Substitutions at an antibody interface with a Ruminococcus HPr protein

The target, an HPr family phosphocarrier protein from Ruminococcus: MKSAFIRLSTIKEVQDFIKIVSGLDFEVDLKQGRYRVPATSLMGIFALDLGELIKLEFDAEKSGVVTHFFAPFIVEESK

The starting antibody Fv: VH: EVQLVESGGGLVQPGGSLRLSCAASGFNLEYVAMTWVRQAPGKGLEWVSVIFSNGRIYYADSVKGRFTISRHNSKNTLFLQMNSLRAEDTAVYYCARDPDKNNFDVWGQGTTVTVSS VL: DIQMTQSPSSLSASVGDRVTITCRASQSADNFFNWYQQKPGKAPKLLIFAVSKLHTGAPSRFSGSGSGTDFTLTISSLQPEDFATYYCQQLTFNPQITFGQGTKLEIK

In silico complex, binder last:
């Protein structure tokens, strides 16, 4: 299991993120604090504090695909 | 078995208040999104409010400031406090769950609210 | 502002008929599109989710399709228990949950 930090600050970023997730053939989760939701759940995404740091979690073997498609959203943990 | 049961409906005058309850069994409502949907007589379905497992809440514009969704996790019960009631709030009120799948897979049988002079 | 328009508002059909109900959304509805069945005096039941996925326990004669703004529910061979009102439903990005006005399917 691997993770990356992302930030979704605008409605357009959420829309773009969801389009990528909808095209995946594997599962990705979002975590913020103790809250965990499938990345495919639009209602779950809107429960998050958007604009704040979100952890994207995925199987380690998918790291290349995740890094490639989610690069526009990936941020450093300290930011 | 997974079940939702609403209660607390009744006849109330305009400007009055009413508190609806939705008792859940077969799952912990704390870990899913819970919603209220209403249906006026002879009309379609209208979303009212949602509370997420992390406590975040949203309301339809038609009820903002008048209705309050809440839950009591140890009682496994969802609530809708309805204040400043209007004739257009007359409806059957359903509770429903979304287990983070973008749909309402379990609904209660509904409780009827009538707002009339 | 999100609006959902179902067509037709009502229709009459016979047992065994193929029935098609359509729903047009004012905004694109990616995979956030569902269908519910409601019988008189009963709560709605989830029938189709994510555009085309059949909910557990729903009869295989029901199917969903569509993309963008246009979506369709099809009943391949109408059964007596299918006479009900059908609602489409969309989730939107301002978390609004919007239902269509309903299509009443009556026995001919």

The site on the target comprises helical Gln15, Ile18, Lys19 and Ser22, a second helical patch of Leu42, Met43, Gly44, Phe46 and Ala47, strand residues Tyr35, Val37 and Pro38, and loop residues Arg34, Thr40 and Ser41. Antibody residues are marked heavy-chain or light-chain and numbered sequentially along each chain; unmarked residues are the target's. All structures and binding outcomes here are computer predictions, not measurements.

Trial 1 makes heavy-chain N54M, Y58M and N102W in the starting design, and the modelled interface deteriorates. All three original side chains hydrogen-bond to the target's backbone: heavy-chain Asn54 at Ala47, Tyr58 at Phe46, and Asn102 at Thr40, Leu42 and Met43. The variant has no reliable pose, perhaps because the hydrophobic replacements cannot reproduce these bonds.

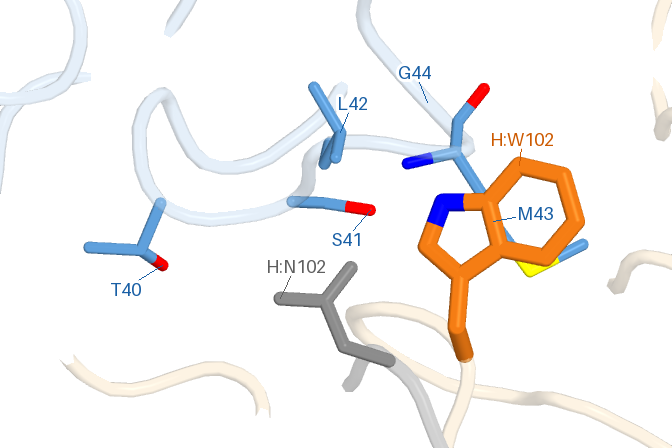
Heavy-chain N102W overlaid on the earlier pose near target Thr40 to Gly44, with the old side chain gray, the new one orange and target residues blue. Only one of the repeated predictions is pictured each time, with dashes for its possible hydrogen bonds; the description keeps to bonds found in a majority of the models.

Trial 2 combines heavy-chain F52W and D100P with light-chain L91K, and is predicted to bind worse. Heavy-chain Phe52 and light-chain Leu91 both lie against Met43, while the backbone of heavy-chain Asp100 bonds to Ser41. The model cannot place the variant with confidence. Extra bulk, a charge beside methionine and proline's constrained backbone are all possible causes.

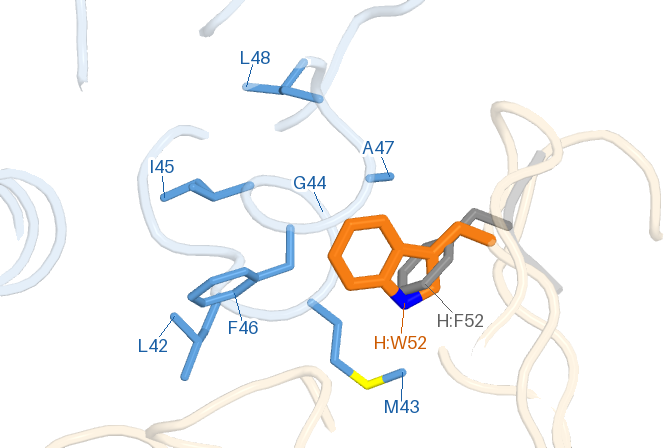
Heavy-chain F52W overlaid on the earlier pose near target Met43, Phe46 and Ala47.

With heavy-chain N102S and light-chain T92V, trial 3 is less likely to bind, by the model. Light-chain Thr92 only grazes Leu42 and Phe46, so suspicion falls on heavy-chain position 102. Serine is polar, but may be too short to bridge the backbone groups that asparagine reaches. No dependable pose emerges.

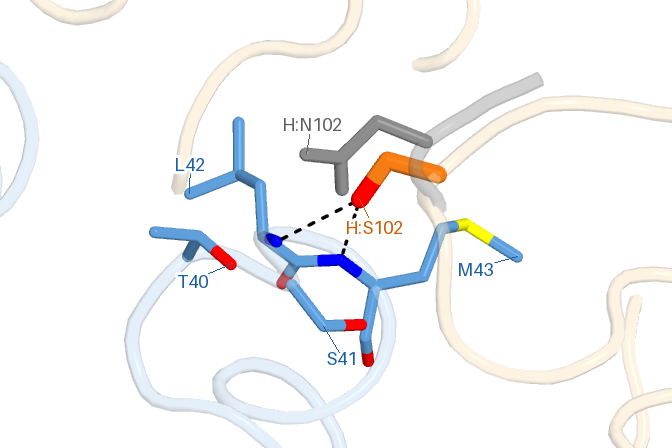
Heavy-chain N102S beside target Thr40 to Met43.

Trial 4 tries heavy-chain Y58F and N102F with light-chain F93P; the modelled interface deteriorates. The heavy-chain substitutions remove hydrogen-bonding groups, and proline replaces a ring that covers Val14, Gln15, Leu42 and Phe46. With the pose uncertain, these losses cannot be separated.

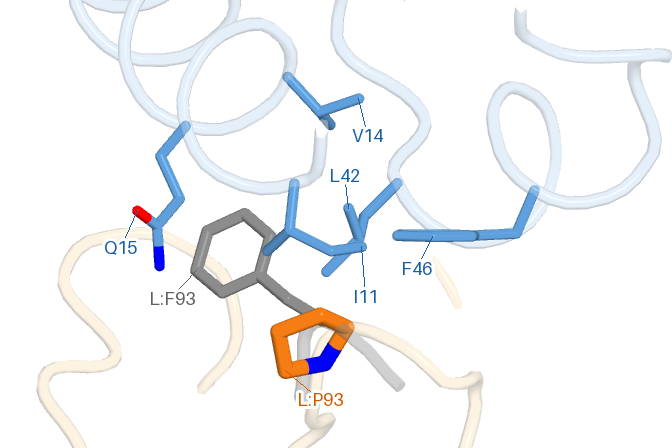
Light-chain F93P overlaid on the earlier pose near target Val14, Gln15, Leu42 and Phe46.

Trial 5 brings heavy-chain F52L and S53A with light-chain D30Y. It is predicted to bind better and becomes the best design so far. Heavy-chain Leu52 keeps Met43 and Ala47 and adds Phe46, suggesting that a branched side chain fits this hydrophobic patch well. Light-chain Tyr30 rests against Lys19, where aspartate had no lasting contact, while heavy-chain Ala53 stays peripheral. Nearby, heavy-chain Ala33 meets Met43, and heavy-chain Arg56 takes over the Phe46 backbone bond from Tyr58.

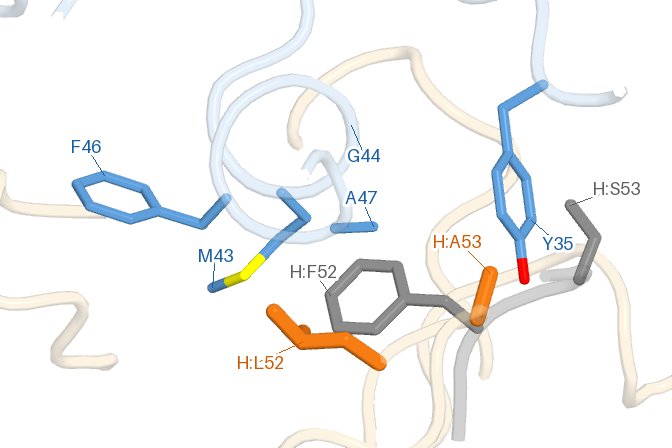
Heavy-chain F52L and S53A near target Tyr35, Met43, Phe46 and Ala47.

In trial 6, heavy-chain N54W, R56K and N102L make the modelled interface deteriorate sharply. In the best design so far, these positions bond to the backbone at Ala47, at Phe46 and Leu48, and at Thr40 and Leu42, respectively. The variant finds no clear pose. Leucine is about the size of asparagine but cannot hydrogen-bond through its side chain, which may contribute.

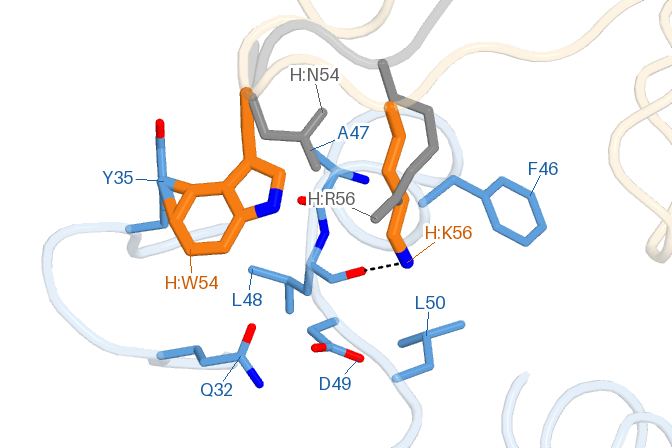
Heavy-chain N54W and R56K near target Tyr35 and Phe46 to Leu50.

Trial 7, heavy-chain E30R and L52G with light-chain F32M, is predicted to bind far worse. Heavy-chain Glu30 forms a salt bridge with Arg34, which an arginine would be expected to repel. Glycine strips away the side chain over Met43, and methionine replaces the ring against Ile18 and Leu42. Any of these could account for the uncertain pose.

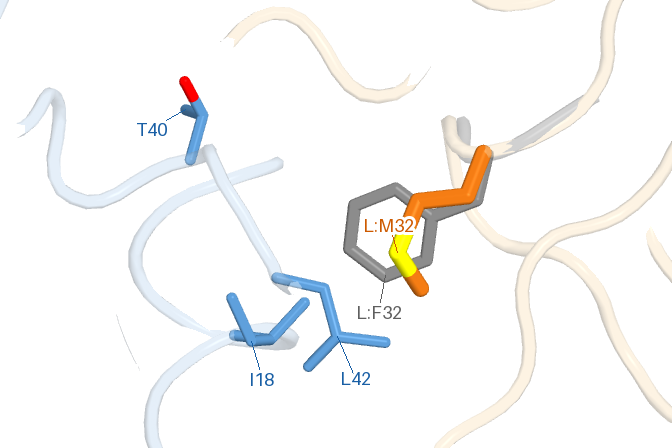
Light-chain F32M near target Ile18, Thr40 and Leu42.

Heavy-chain L52R with light-chain N31E and L91I leaves trial 8 much less likely to bind, by the model. Light-chain Asn31 only brushes Ser22, whereas both leucines contact Met43. No trustworthy pose remains, plausibly because arginine brings a charge into the hydrophobic patch of Met43, Phe46 and Ala47.

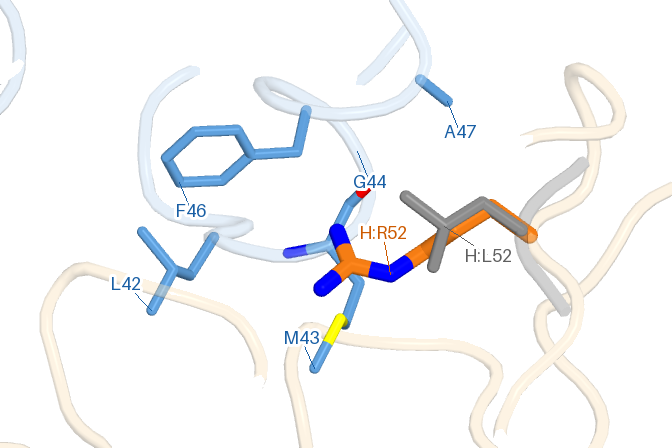
Heavy-chain L52R overlaid on the earlier pose near target Met43, Phe46 and Ala47.

Trial 9 pairs heavy-chain D100E with light-chain Y30A, and the modelled interface deteriorates greatly. Heavy-chain Asp100 sits against Pro38 and bonds to Ser41, a fit that the longer glutamate may upset. Alanine also removes the ring lying on Lys19. The pose is unresolved, and either substitution could be responsible.

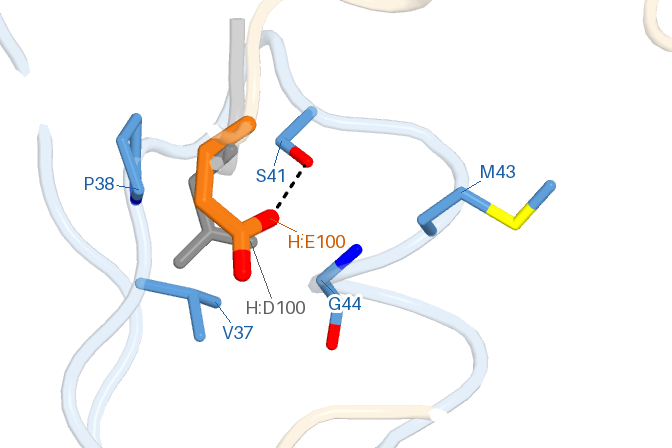
Heavy-chain D100E near target Val37, Pro38 and Ser41.

Trial 10 makes heavy-chain L52F with light-chain F32L and F93I, and is predicted to bind much worse. The first substitution restores the starting residue. The others remove rings that together cover Val14, Gln15, Ile18 and Leu42. The model cannot settle on a pose, hinting that this surface needs aromatic breadth as well as hydrophobicity.

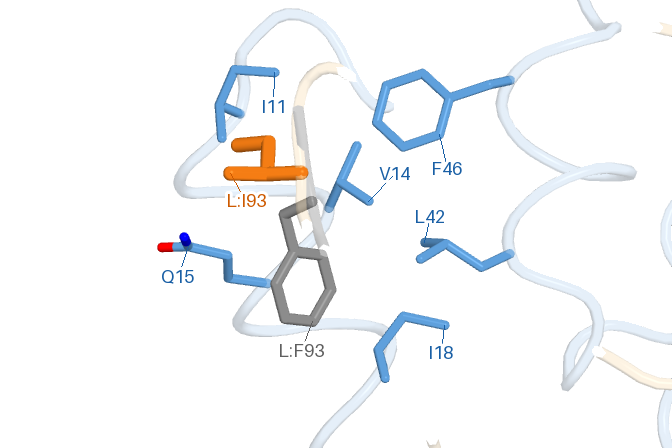
Light-chain F93I overlaid on the earlier pose near target Val14, Gln15, Ile18 and Leu42.

With heavy-chain R56T and light-chain L91I in trial 11, the modelled interface deteriorates. Light-chain Ile91 keeps leucine's contacts with Leu42 and Met43. Heavy-chain Thr56, however, loses arginine's bonds to the Phe46 and Leu48 backbone and has no steady partner, making its shorter reach the likelier cause.

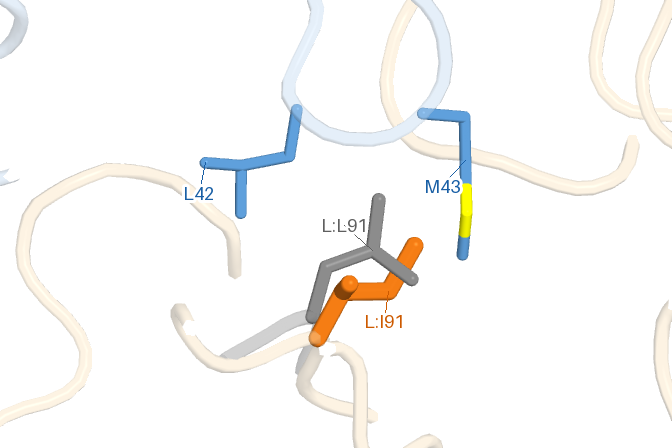
Light-chain L91I beside target Leu42 and Met43.

Trial 12 introduces light-chain N31K and T92D. It is more likely to bind, by the model, and both substitutions are carried forward. These positions merely skim Ser22 and Leu42, respectively, both before and after. Heavy-chain Asn54 regains a contact with Tyr35, but the contacts do little to explain the gain.

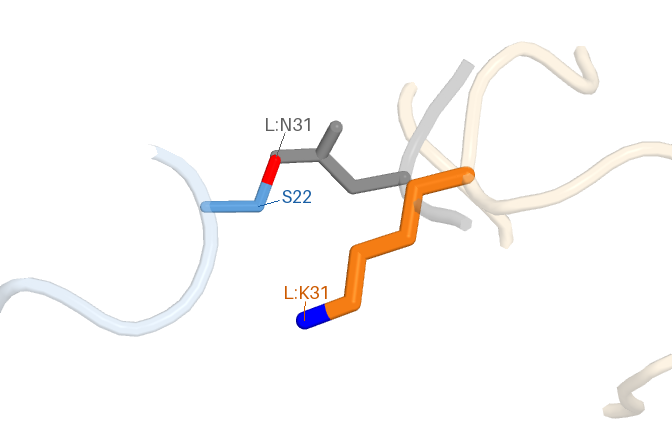
Light-chain N31K beside target Ser22.

Trial 13 combines heavy-chain N102W with light-chain F32Y and L91I, and is predicted to bind far worse. Tryptophan displaces the amide bonded to the Thr40 and Leu42 backbone, and tyrosine adds a hydroxyl beside Ile18 and Leu42. No firm pose results. Since light-chain Ile91 kept its contacts in trial 11, the other two are stronger suspects.

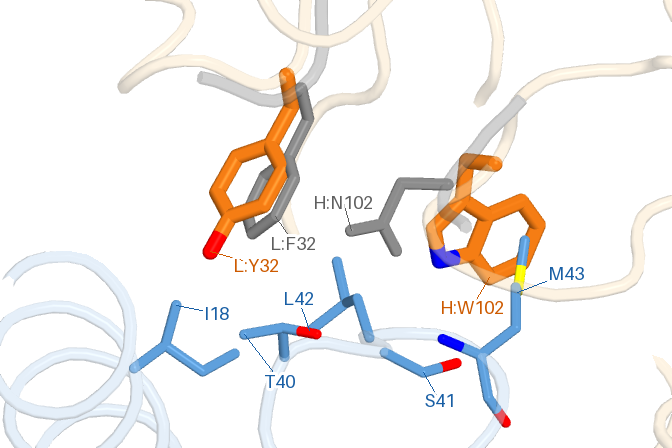
Heavy-chain N102W and light-chain F32Y overlaid on the earlier pose near target Ile18 and Thr40 to Met43.

In trial 14, heavy-chain Y31D and D100N join light-chain Q96R. The modelled interface improves, giving a new best design so far. Heavy-chain Asp31 forms a salt bridge with Arg34, which tyrosine had only grazed, so charge pairing is a plausible source of the gain. Heavy-chain Asn100 keeps aspartate's size and bonds to Ser41 through its own backbone. Light-chain position 96 stays clear of the target.

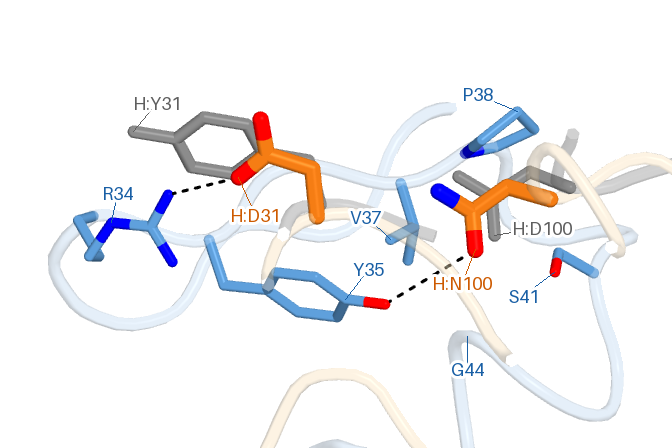
Heavy-chain Y31D and D100N near target Arg34, Pro38 and Ser41.

Trial 15 makes heavy-chain N54G, D98Y and N100K, and is much less likely to bind, by the model. Heavy-chain Tyr98 leans more firmly on Met43, and heavy-chain Lys100 touches Pro38 while keeping the Ser41 bond. Glycine, though, gives up the bond to the Ala47 backbone, and heavy-chain Ala53 loses Tyr35. The added packing apparently cannot offset these losses or the shift toward positive charge.

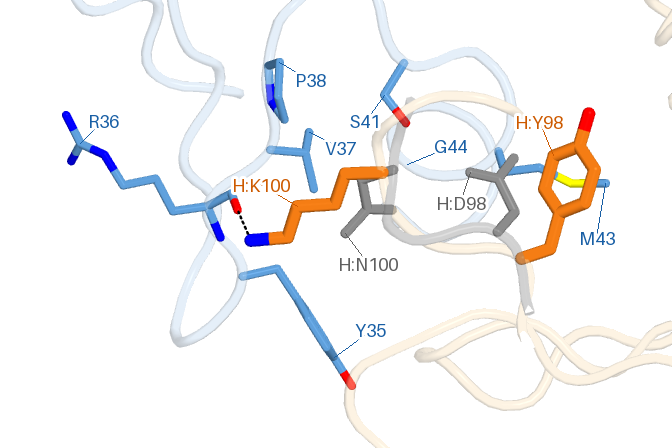
Heavy-chain D98Y and N100K near target Val37, Pro38, Ser41 and Met43.

Heavy-chain Y58V with light-chain K53T and P95L makes up trial 16, which is predicted to bind better and becomes the best design so far. Light-chain Leu95 contacts Leu42 and Phe46, where proline met Met43 and Phe46, and may fill that hydrophobic edge better. Heavy-chain Val58 gives up a marginal touch on Phe46, and light-chain position 53 has no steady contact either way. Heavy-chain Arg56 loses its backbone bonds, so they seem dispensable in this setting.

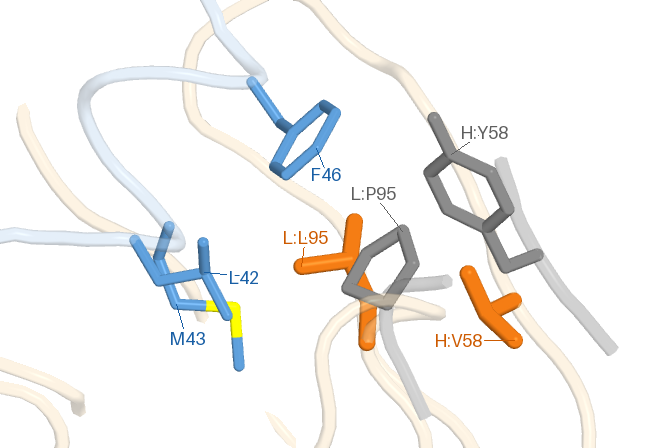
Light-chain P95L and heavy-chain Y58V near target Leu42, Met43 and Phe46.

Trial 17 tests light-chain F33L and D92S. The modelled interface is essentially unchanged, and neither is kept. Light-chain position 33 makes no regular contact and position 92 still only brushes Leu42, consistent with tolerant positions. Light-chain Ile97 loses Met43 at no evident cost.

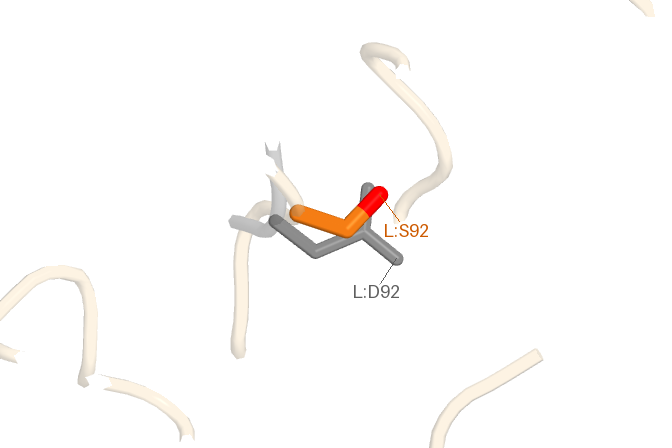
Light-chain D92S, with no target residue near enough to draw.

Trial 18 pairs heavy-chain A53V with light-chain D92S, and is predicted to bind worse. Heavy-chain Val53 presses on Tyr35, and heavy-chain Phe104 and light-chain Leu95 gain contact with Met43. However, heavy-chain Asp31 loses its salt bridge to Arg34 and heavy-chain Asn100 its bond to Ser41. Light-chain D92S appeared harmless in trial 17, so the bulkier valine probably shifts the fit.

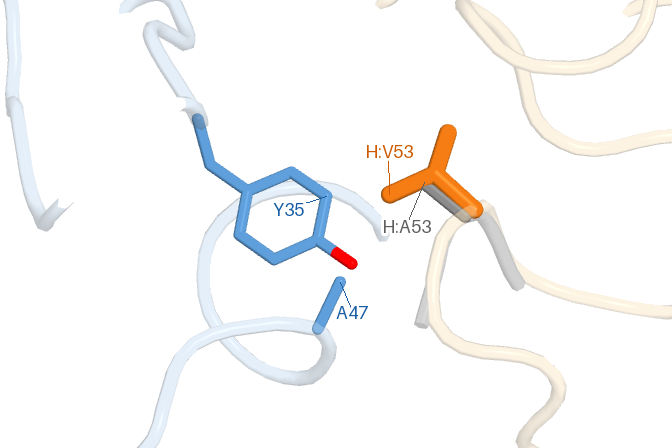
Heavy-chain A53V near target Tyr35 and Ala47.

The best design overall comes from trial 16. It carries heavy-chain Y31D, F52L, S53A, Y58V and D100N, and light-chain D30Y, N31K, K53T, T92D, P95L and Q96R. It has a confidently modelled interface and is predicted to bind far better than the starting design.

Its sequence: VH: EVQLVESGGGLVQPGGSLRLSCAASGFNLEDVAMTWVRQAPGKGLEWVSVILANGRIVYADSVKGRFTISRHNSKNTLFLQMNSLRAEDTAVYYCARDPNKNNFDVWGQGTTVTVSS VL: DIQMTQSPSSLSASVGDRVTITCRASQSAYKFFNWYQQKPGKAPKLLIFAVSTLHTGAPSRFSGSGSGTDFTLTISSLQPEDFATYYCQQLDFNLRITFGQGTKLEIK

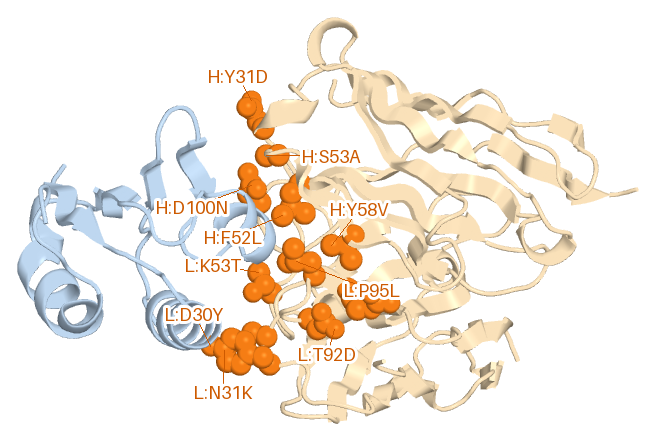
The whole final complex, with the target pale blue, the antibody pale orange and side chains that differ from the start as orange spheres.

The predictions favor a hydrophobic cradle for the target's Leu42, Met43 and Phe46, built from heavy-chain Ala33, Val50 and Leu52 and light-chain Leu91, Leu95 and Ile97. Beside it, they favor aromatic rings: light-chain Phe32 and Phe93 around Leu42, reaching Ile18 and Gln15, and light-chain Tyr30 against Lys19.

Around this core, the model prefers compact polar side chains. Heavy-chain Asn102 bonds to the backbone of Thr40 and Leu42, and heavy-chain Asn54 to that of Ala47; every variant replacing either is predicted to bind worse. Heavy-chain position 100 appears to suit asparagine or aspartate beside Pro38 and Ser41, and acidic heavy-chain Glu30 and Asp31 complement Arg34.

The predictions argue against charge or excess bulk at heavy-chain position 52 and light-chain position 91, a larger residue at heavy-chain position 53, loss of the light-chain rings, and extra packing that costs polar bonds. Because every trial changes several residues, these preferences remain inferences from combinations.